How can one binder satisfy acidic side chains, nonpolar patches and the backbone of a β-strand at once? This site on a putative DNA-binding domain-containing protein from Rhodanobacteraceae presents all three, and polar groups that lose water on binding generally need new partners.

Target sequence: MSGLRAMQRQLADALRADAMPHLASLHGDGVADATSRLAVYHHGYRLRLVEALRTEFPGLALLAGKRFANVLHDYVTAHPSTHFNIRWHGEGLADFLAYASPWCERPALAEMAQLDWAISTAFDAADHPTITASELAHVPPDGWATLRLHPLPHARVLRVTHNIAALRRAADRGTARPALRRLRQPRHLLVWRPALEVRYRPVAPAEFPALQAALHGETFAKLCERLAQRHGARSALPRMAALLGQWMNEGLIGRLDTT

Starting nanobody: DVQLVESGGGLVQPGGSLRLSCAASGFTVSDYTSGWFRQAPGKEREFIGTIGSKYGSAWYAVSEKGRFTISRDNSKNTLYLQMNSLRPEDTAVYYCARRDPGLLDFYFAYWGQGTLVTVSS

Folding the sequences together gives this model.
Amino acid sequence: MSGLRAMQRQLADALRADAMPHLASLHGDGVADATSRLAVYHHGYRLRLVEALRTEFPGLALLAGKRFANVLHDYVTAHPSTHFNIRWHGEGLADFLAYASPWCERPALAEMAQLDWAISTAFDAADHPTITASELAHVPPDGWATLRLHPLPHARVLRVTHNIAALRRAADRGTARPALRRLRQPRHLLVWRPALEVRYRPVAPAEFPALQAALHGETFAKLCERLAQRHGARSALPRMAALLGQWMNEGLIGRLDTT
Amino acid sequence: DVQLVESGGGLVQPGGSLRLSCAASGFTVSDYTSGWFRQAPGKEREFIGTIGSKYGSAWYAVSEKGRFTISRDNSKNTLYLQMNSLRPEDTAVYYCARRDPGLLDFYFAYWGQGTLVTVSS
């Protein structure tokens, strides 16, 4: 975890230095012409980029298996590599997989890349405090309707149609790849970092309307409305209370906003 | 309200260039992934490419290598599509689009009305 962040930083710095336009620094020995040394330099840069993306996308590497090198080759070709920031390259990989032939025919690849990226960005996110039970208790009764419960800034919800969480766990453990399975219904995964470690979990269908509303910055009243629409008015408040307790225990909420 | 308004379309000769603009209002363009699409007469809508939210990385699905460039100007809240070396088969209505808020999925929920590009001699 911290080692991955440090490695990503070191690689970004190395790629930044490699992308500098001063080819004269490569002329040190006078044995080979500048063109030959530039070709060796660009080959090494591409190898370093591929290894950085493999490190940043371990779930995708496991899922794609032998095809991972082909994925990266196609991606780098479609994404000309004059940019020195590894984050620039990592940001676009899921979209490439979602829309580019032939990779778009296998949606699990894009979903896995998106999970990997959400984990990586949550890992790199600035530390952010979580709200306390005391802070919540200080909300006056007449302030609850307009209260906004803001999740941590790096918190993300992914829509998945395959068992990509199980595949990502296998990649993290270094265990054999589980069989890829399509889910009976689309599900959502929540990714966030409440303390020192990135976490992810399924979002229950009963939870999702409220969680989505919170991510959109909607009021507590609106969260309750969304639960009422899905589950009926009588169950909405008990469900919202249970969810609020769960979110507090999980360290999901980073800021309160009353208006 | 979220709005996307494309402009800059028009008639251009083959080999020419155009820059399309997509003015956004109701949201900050750097907070969301945005994309460009086109639809030629009688054909299905074709994905051109995206520009990422945080790092602004652009990726292109159309095999128009090097002819099209997606960019944005955060100070103007505007996306751009630079098109060079235009060909008659580039004739289409061009759309910009934005992802659904709060979800990291691949669905584009918000669309502009489109701007017509005609490439003919």
């Amino acid at each position: 975890m911290s080692g991955l962040r440090a490695m990503q930083r070191q690689l970004a710095d190395a790629l930044r230095a490699d992308a500098m336009p001063h080819l004269a620094s490569l002329h040190g020995d006078g044995v080979a012409d500048a063109t030959s040394r530039l070709a060796v330099y660009h080959h090494g840069y591409r190898l370093r980029l591929v290894e950085a993306l493999r490190t940043e996308f371990p779930g995708l590497a496991l899922l794609a298996g032998k095809r991972f090198a082909n994925v990266l080759h196609d991606y780098v070709t479609a994404h000309p590599s004059t940019h020195f920031n590894i984050r620039w390259h990592g940001e676009g990989l899921a979209d490439f997989l979602a829309y580019a032939s032939p990779w778009c025919e296998r949606p699990a690849l894009a979903e896995m890349a998106q999970l990997d990226w959400a984990i990586s960005t949550a890992f790199d996110a600035a530390d952010h405090p979580t709200i306390t039970a005391s802070e919540l208790a200080h909300v006056p009764p007449d302030g609850w309707a307009t209260l906004r419960l803001h999740p941590l800034p790096h918190a993300r919800v992914l829509r998945v149609t395959h068992n990509i969480a199980a595949l990502r766990r296998a990649a993290d453990r270094g265990t054999a790849r589980p069989a890829l399975r399509r889910l009976r219904q689309p599900r959502h995964l929540l990714v966030w970092r409440p303390a020192l470690e990135v976490r992810y979990r399924p979002v229950a269908p009963a939870e999702f309307p409220a969680l989505q509303a919170a991510l959109h910055g909607e009021t507590f009243a609106k969260l309750c409305e969304r639960l009422a629409q899905r589950h009926g008015a009588r169950s909405a408040l008990p469900r919202m209370a249970a969810l609020l307790g769960q979110w507090m225990n999980e360290g999901l909420i980073g800021r309160l906003d009353t208006t | 309200d979220v709005q996307l308004v494309e402009s800059g379309g028009g008639l251009v000769q083959p080999g020419g260039s155009l820059r399309l603009s997509c003015a956004a209002s109701g949201f900050t363009v750097s907070d969301y992934t945005s994309g460009w699409f086109r639809q030629a007469p009688g054909k299905e809508r074709e994905f051109i490419g995206t520009i990422g939210s945080k790092y602004g990385s652009a990726w292109y699905a159309v095999s128009e290598k090097g002819r099209f460039t997606i960019s944005r100007d955060n100070s103007k809240n505007t996306l751009y599509l630079q098109m060079n070396s235009l060909r008659p088969e580039d004739t289409a209505v061009y759309y910009c689009a934005r992802r659904d808020p709060g979800l990291l999925d691949f669905y584009f929920a918000y669309w502009g009305q489109g701007t017509l590009v005609t490439v003919s001699s």

All structures and effects here come from computational modelling, and none has been confirmed by experiment. Residues are numbered sequentially along each chain, without an antibody scheme. Each trial alters the parent, the best binder so far.

What does G52Y do in CDR2?

Prediction: Predicted affinity holds about steady, and the parent stays. Glycine only grazes target E91, whereas tyrosine rests against target E91 and G92 and hydrogen-bonds to D95. Binder K54 and Y55 lose their backbone bonds to E91, perhaps cancelling the gain.

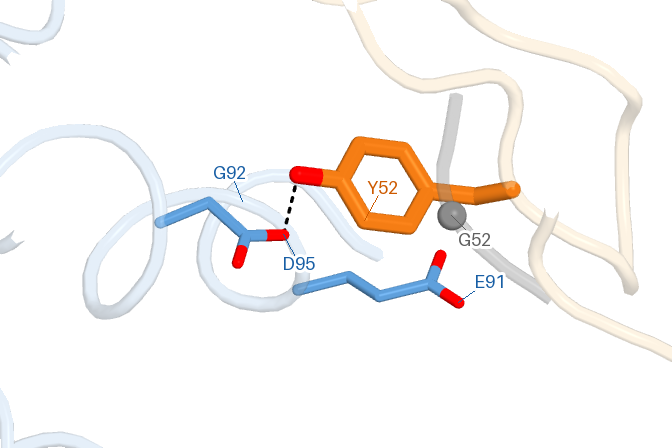
G52Y, with the old side chain in gray, the new in orange, and target E91, G92 and D95 in blue. The close-ups each come from a single predicted structure, whose polar contacts are dashed; a bond that most other predictions lack is treated as absent in the text.

How do R99G and F108W fare together in CDR3?

Prediction: The pair greatly underperforms in silico. In the parent, R99 forms a salt bridge with target D95, and F108 lies against target Y99. The variant cannot be placed reliably, so its contacts offer no explanation.

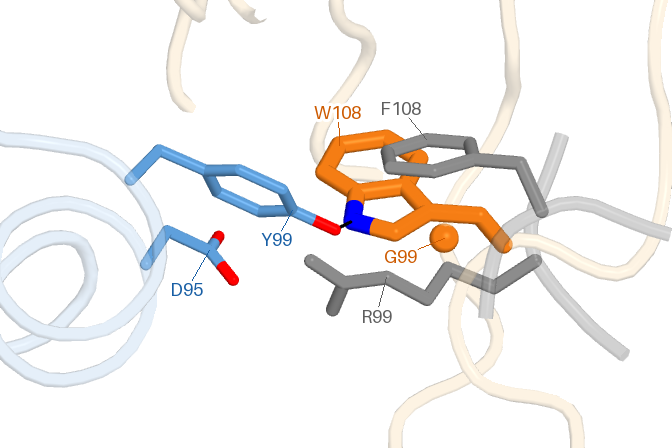
R99G and F108W beside target D95 and Y99.

What follows from G102V in CDR3?

Prediction: Predicted affinity rises sharply, and this becomes the parent. Glycine hardly reaches target V157 and L215, while valine makes a backbone-to-backbone hydrogen bond with V157 and packs against target L215 and H216. Binder D100 and P101 gain bonds to target H216 and R156, respectively. A β-branched residue may favor an extended loop that pairs with the target strand.

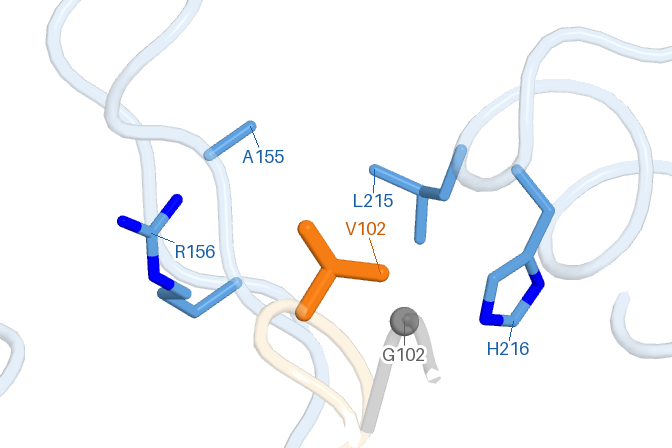
G102V among target A155, R156, L215 and H216.

How does CDR2 respond to K54R with Y55S?

Prediction: The predicted effect is roughly neutral, and neither is kept. Both positions retain backbone bonds to target E91. Serine gives up tyrosine's packing against target R87 and W117 but adds a bond to E91, and both new residues touch target W88, apparently an even trade.

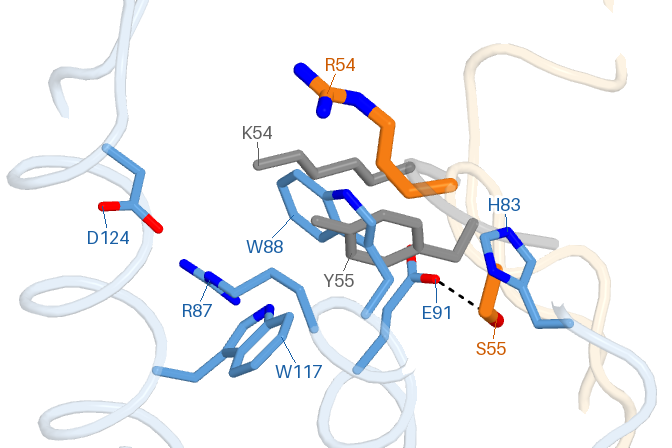
K54R and Y55S near target R87, W88, E91 and W117.

What is the effect of L103Q in CDR3?

Prediction: The variant is less likely to bind, by the model. Leucine contacts target V157 and F208; glutamine keeps V157 but exchanges F208 for a hydrogen bond to target Q212. Binder L104 also loses its backbone bond to target R159. The polar contact seems a poor replacement for these.

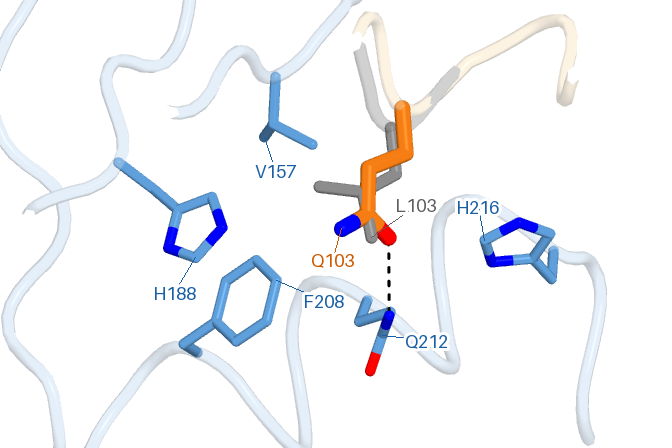
L103Q with target V157, F208 and Q212.

What if K54R is paired with A58T in CDR2?

Prediction: The predicted effect is negative. Position 54 keeps its backbone bond to target E91, but position 58 loses its own to target H79. This casts suspicion on A58T, although it is not tested alone.

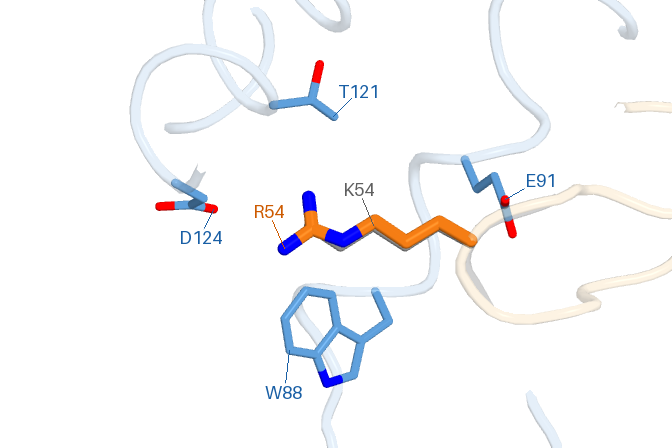
K54R near target W88, E91, T121 and D124.

How does F108W fare by itself?

Prediction: It about matches the parent in silico and is not kept. Packing against target Y99 gives way to a hydrogen bond, while binder F106 loses its backbone bond to that residue. This tolerance implicates R99G in the earlier pair, though the parent has since changed.

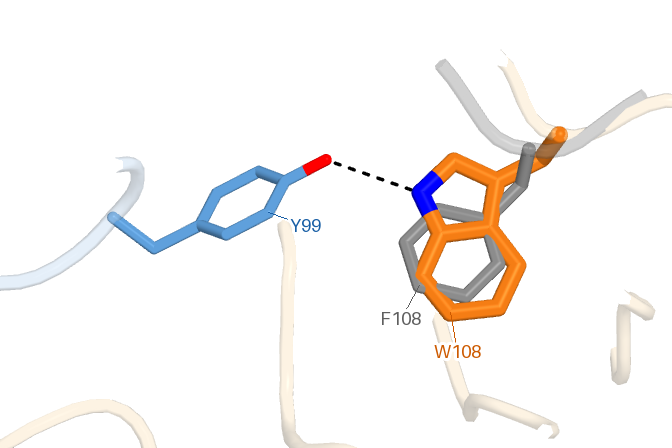
F108W beside target Y99.

What happens with G56S in CDR2 and L103F in CDR3?

Prediction: Predicted affinity falls steeply. Phenylalanine adds target Q212, L215 and H216 to leucine's contacts, but binder positions 54 and 56 lose backbone bonds to target E91, and L104 loses one to target R159. Extra packing apparently cannot compensate, and either substitution could be responsible.

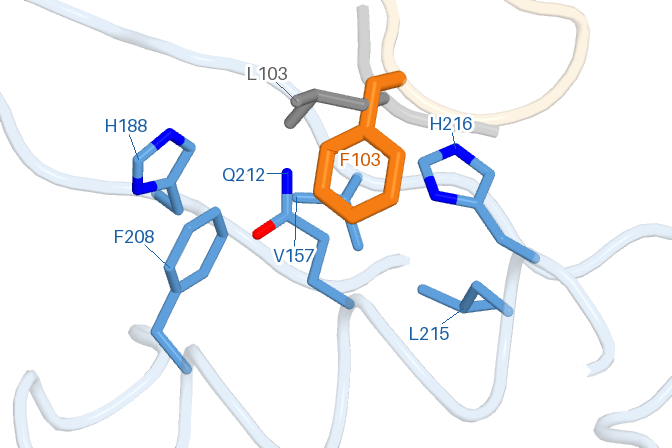
L103F among target V157, F208, Q212, L215 and H216.

And G56A with L103N?

Prediction: The predicted effect is strongly negative. Alanine has no stable target contact where glycine bonds to target E91, and asparagine keeps target V157 but loses F208. Binder K54 and L104 again lose backbone bonds, so both loops may be disturbed.

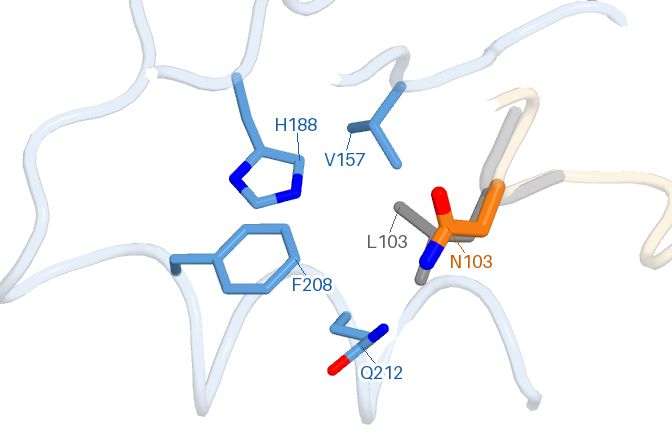
L103N with target V157, H188, F208 and Q212.

What does G52D do in CDR2?

Prediction: It underperforms in silico. Glycine scarcely meets target E91, whereas aspartate presses a negative charge against it. Since the larger tyrosine is tolerated here, repulsion is a likelier cause than crowding.

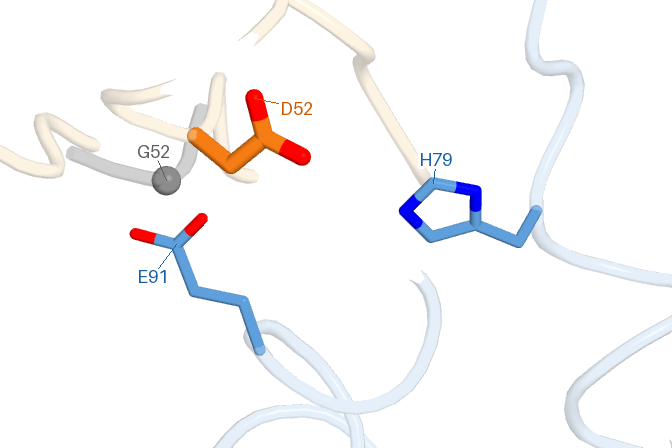
G52D near target H79 and E91.

How does R99Y compare with the parent?

Prediction: Predicted affinity falls. The CDR3 tyrosine touches and hydrogen-bonds to target D95, but arginine's salt bridge is gone. The carboxylate seems to prefer a positive partner.

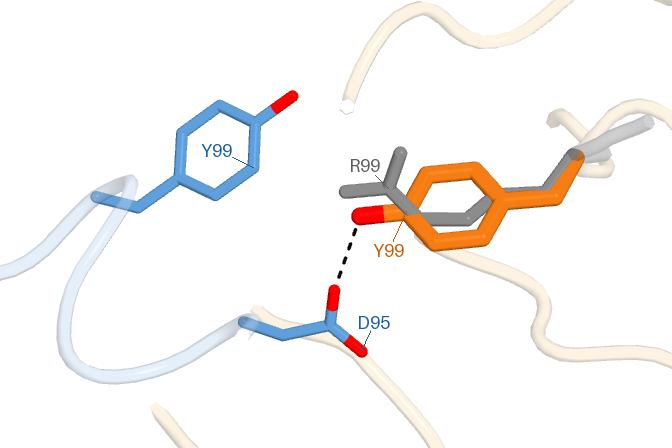
Binder substitution R99Y beside target D95 and Y99.

What comes of L104D in CDR3?

Prediction: By the model, binding becomes less likely. Leucine lies against target Q114, R156 and L158 and pairs its backbone with V157 and R159. Aspartate keeps L158 and makes a backbone bond to Q114, but loses both strand bonds. A nonpolar side chain may help seat this segment.

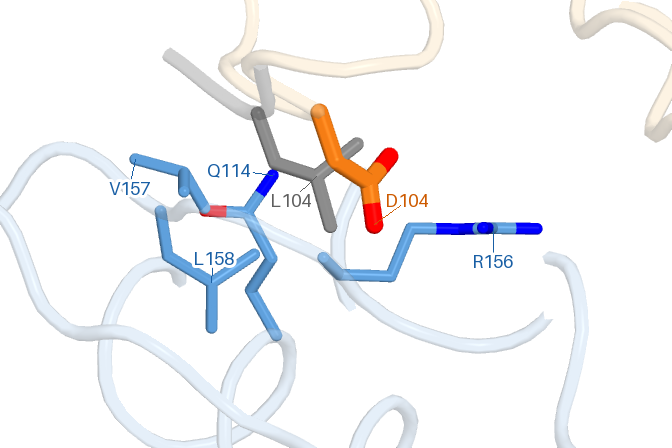
L104D among target Q114, R156, V157 and L158.

How do S57L in CDR2 and F106I in CDR3 fare?

Prediction: They underperform in silico by a wide margin. Position 57 still touches target W88 but loses its backbone bond to target E91. Isoleucine retains phenylalanine's contacts with target A98, A110 and Q114 while losing A94 and E111. The two effects cannot be separated.

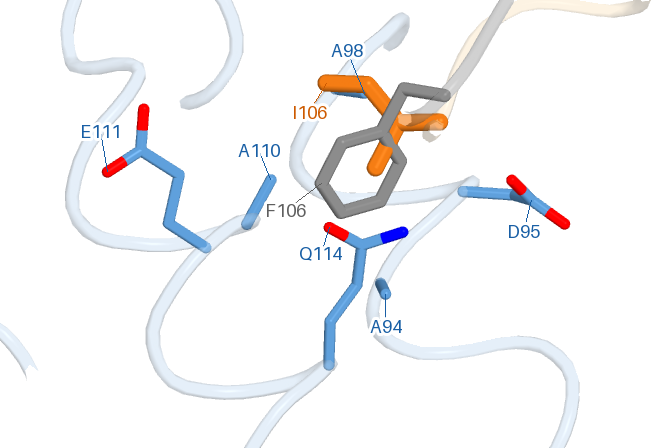
F106I with target A94, A98, A110, E111 and Q114.

What about F106R alone?

Prediction: The design is far less likely to bind, by the model. Phenylalanine covers target A94, A98 and A110, whereas arginine finds no lasting contact, despite nearby target E111. This alanine-rich patch probably suits a hydrophobic ring much better than a charge.

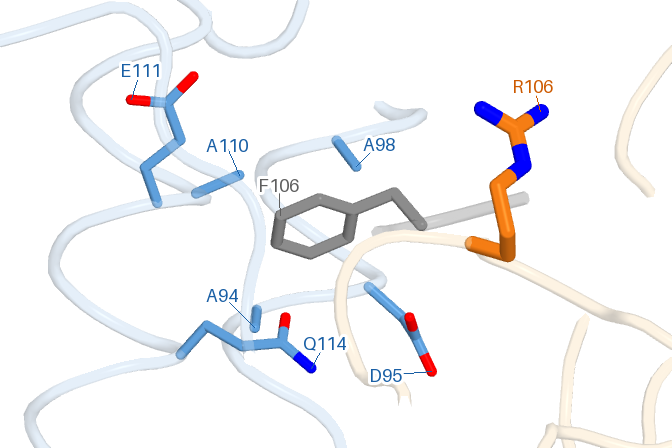
F106R near target A94, A98, A110 and E111.

What results from T33D in CDR1 together with R99Y?

Prediction: Predicted affinity falls a long way. In the parent, T33 skims target D95 and R99 pairs with its charge; the variant has no dependable modelled placement. The drop exceeds that of R99Y alone, plausibly because an acid is added near D95.

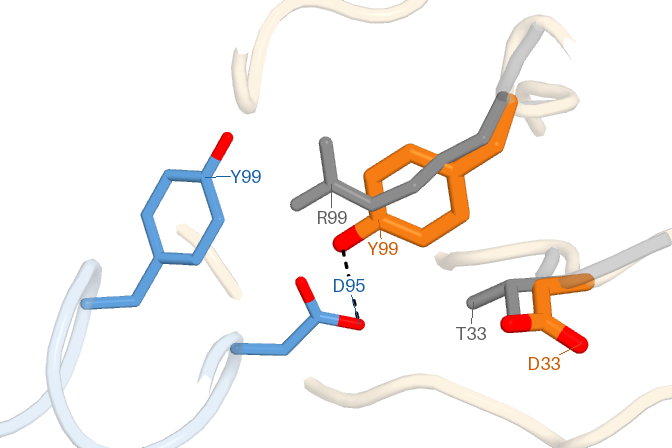
Binder substitutions T33D and R99Y with target D95 and Y99.

What do W59S in CDR2 and L103I in CDR3 do together?

Prediction: The pair outperforms the parent in silico, and both are carried forward. Tryptophan's packing against target Y75 and H79 is replaced by a serine hydrogen bond to the backbone of target F96. Isoleucine keeps target V157 and F208 and adds Q212. Binder T50 and S57 regain bonds to target D95 and E91, respectively, suggesting that CDR2 settles better, but neither substitution can be credited alone.

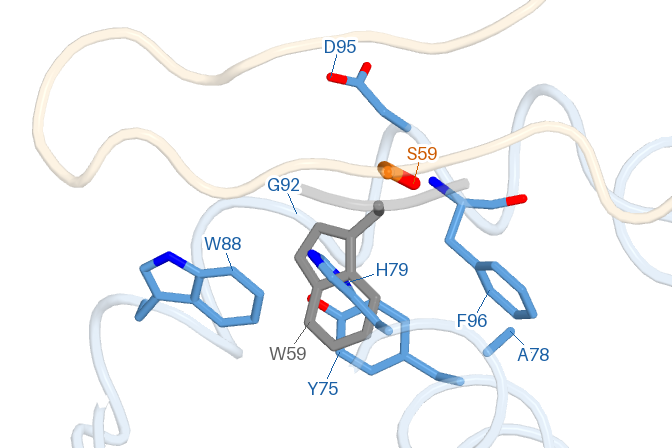
W59S among target Y75, H79, D95 and F96.

What is the effect of I103Y?

Prediction: The predicted effect is negative. Tyrosine keeps target V157 and F208, loses Q212, and reaches target R159 and H188, hydrogen-bonding to the latter. These contacts do not readily explain the decline.

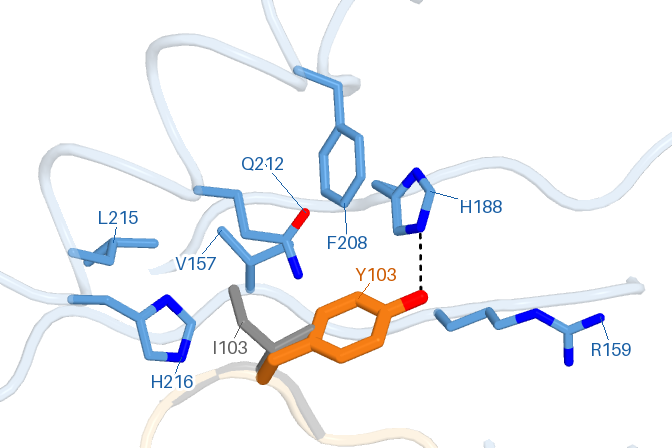
I103Y with target V157, R159, H188, F208 and Q212.

The best design carries W59S, G102V and L103I. It far outperforms the starting nanobody in silico, and its interface is modelled with confidence.

Final sequence: DVQLVESGGGLVQPGGSLRLSCAASGFTVSDYTSGWFRQAPGKEREFIGTIGSKYGSASYAVSEKGRFTISRDNSKNTLYLQMNSLRPEDTAVYYCARRDPVILDFYFAYWGQGTLVTVSS

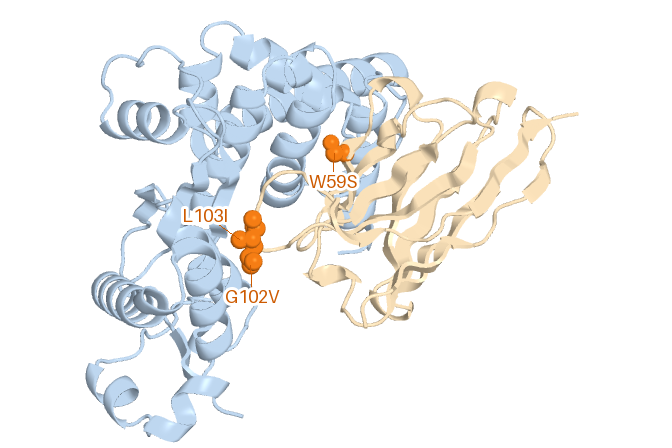
The final complex, with the target in pale blue, the binder in pale orange, and the side chains changed by W59S, G102V and L103I as orange spheres.

Against this target, the predictions favor a CDR3 that pairs its backbone with target V157 and R159 through aliphatic residues: valine at 102, isoleucine or leucine at 103, and leucine at 104. They also favor phenylalanine at binder 106 over the alanine patch and arginine at binder 99 opposite target D95. In CDR2, the preferred design surrounds target E91 with backbone bonds from positions 53 to 57 and keeps the small G56 and S57, although those two are changed only in pairs. Serine at 59 is supported only alongside I103.

The predictions disfavor acids near target E91 or D95, loss of the salt bridge, glutamine or tyrosine at binder 103, aspartate at 104 and arginine at 106.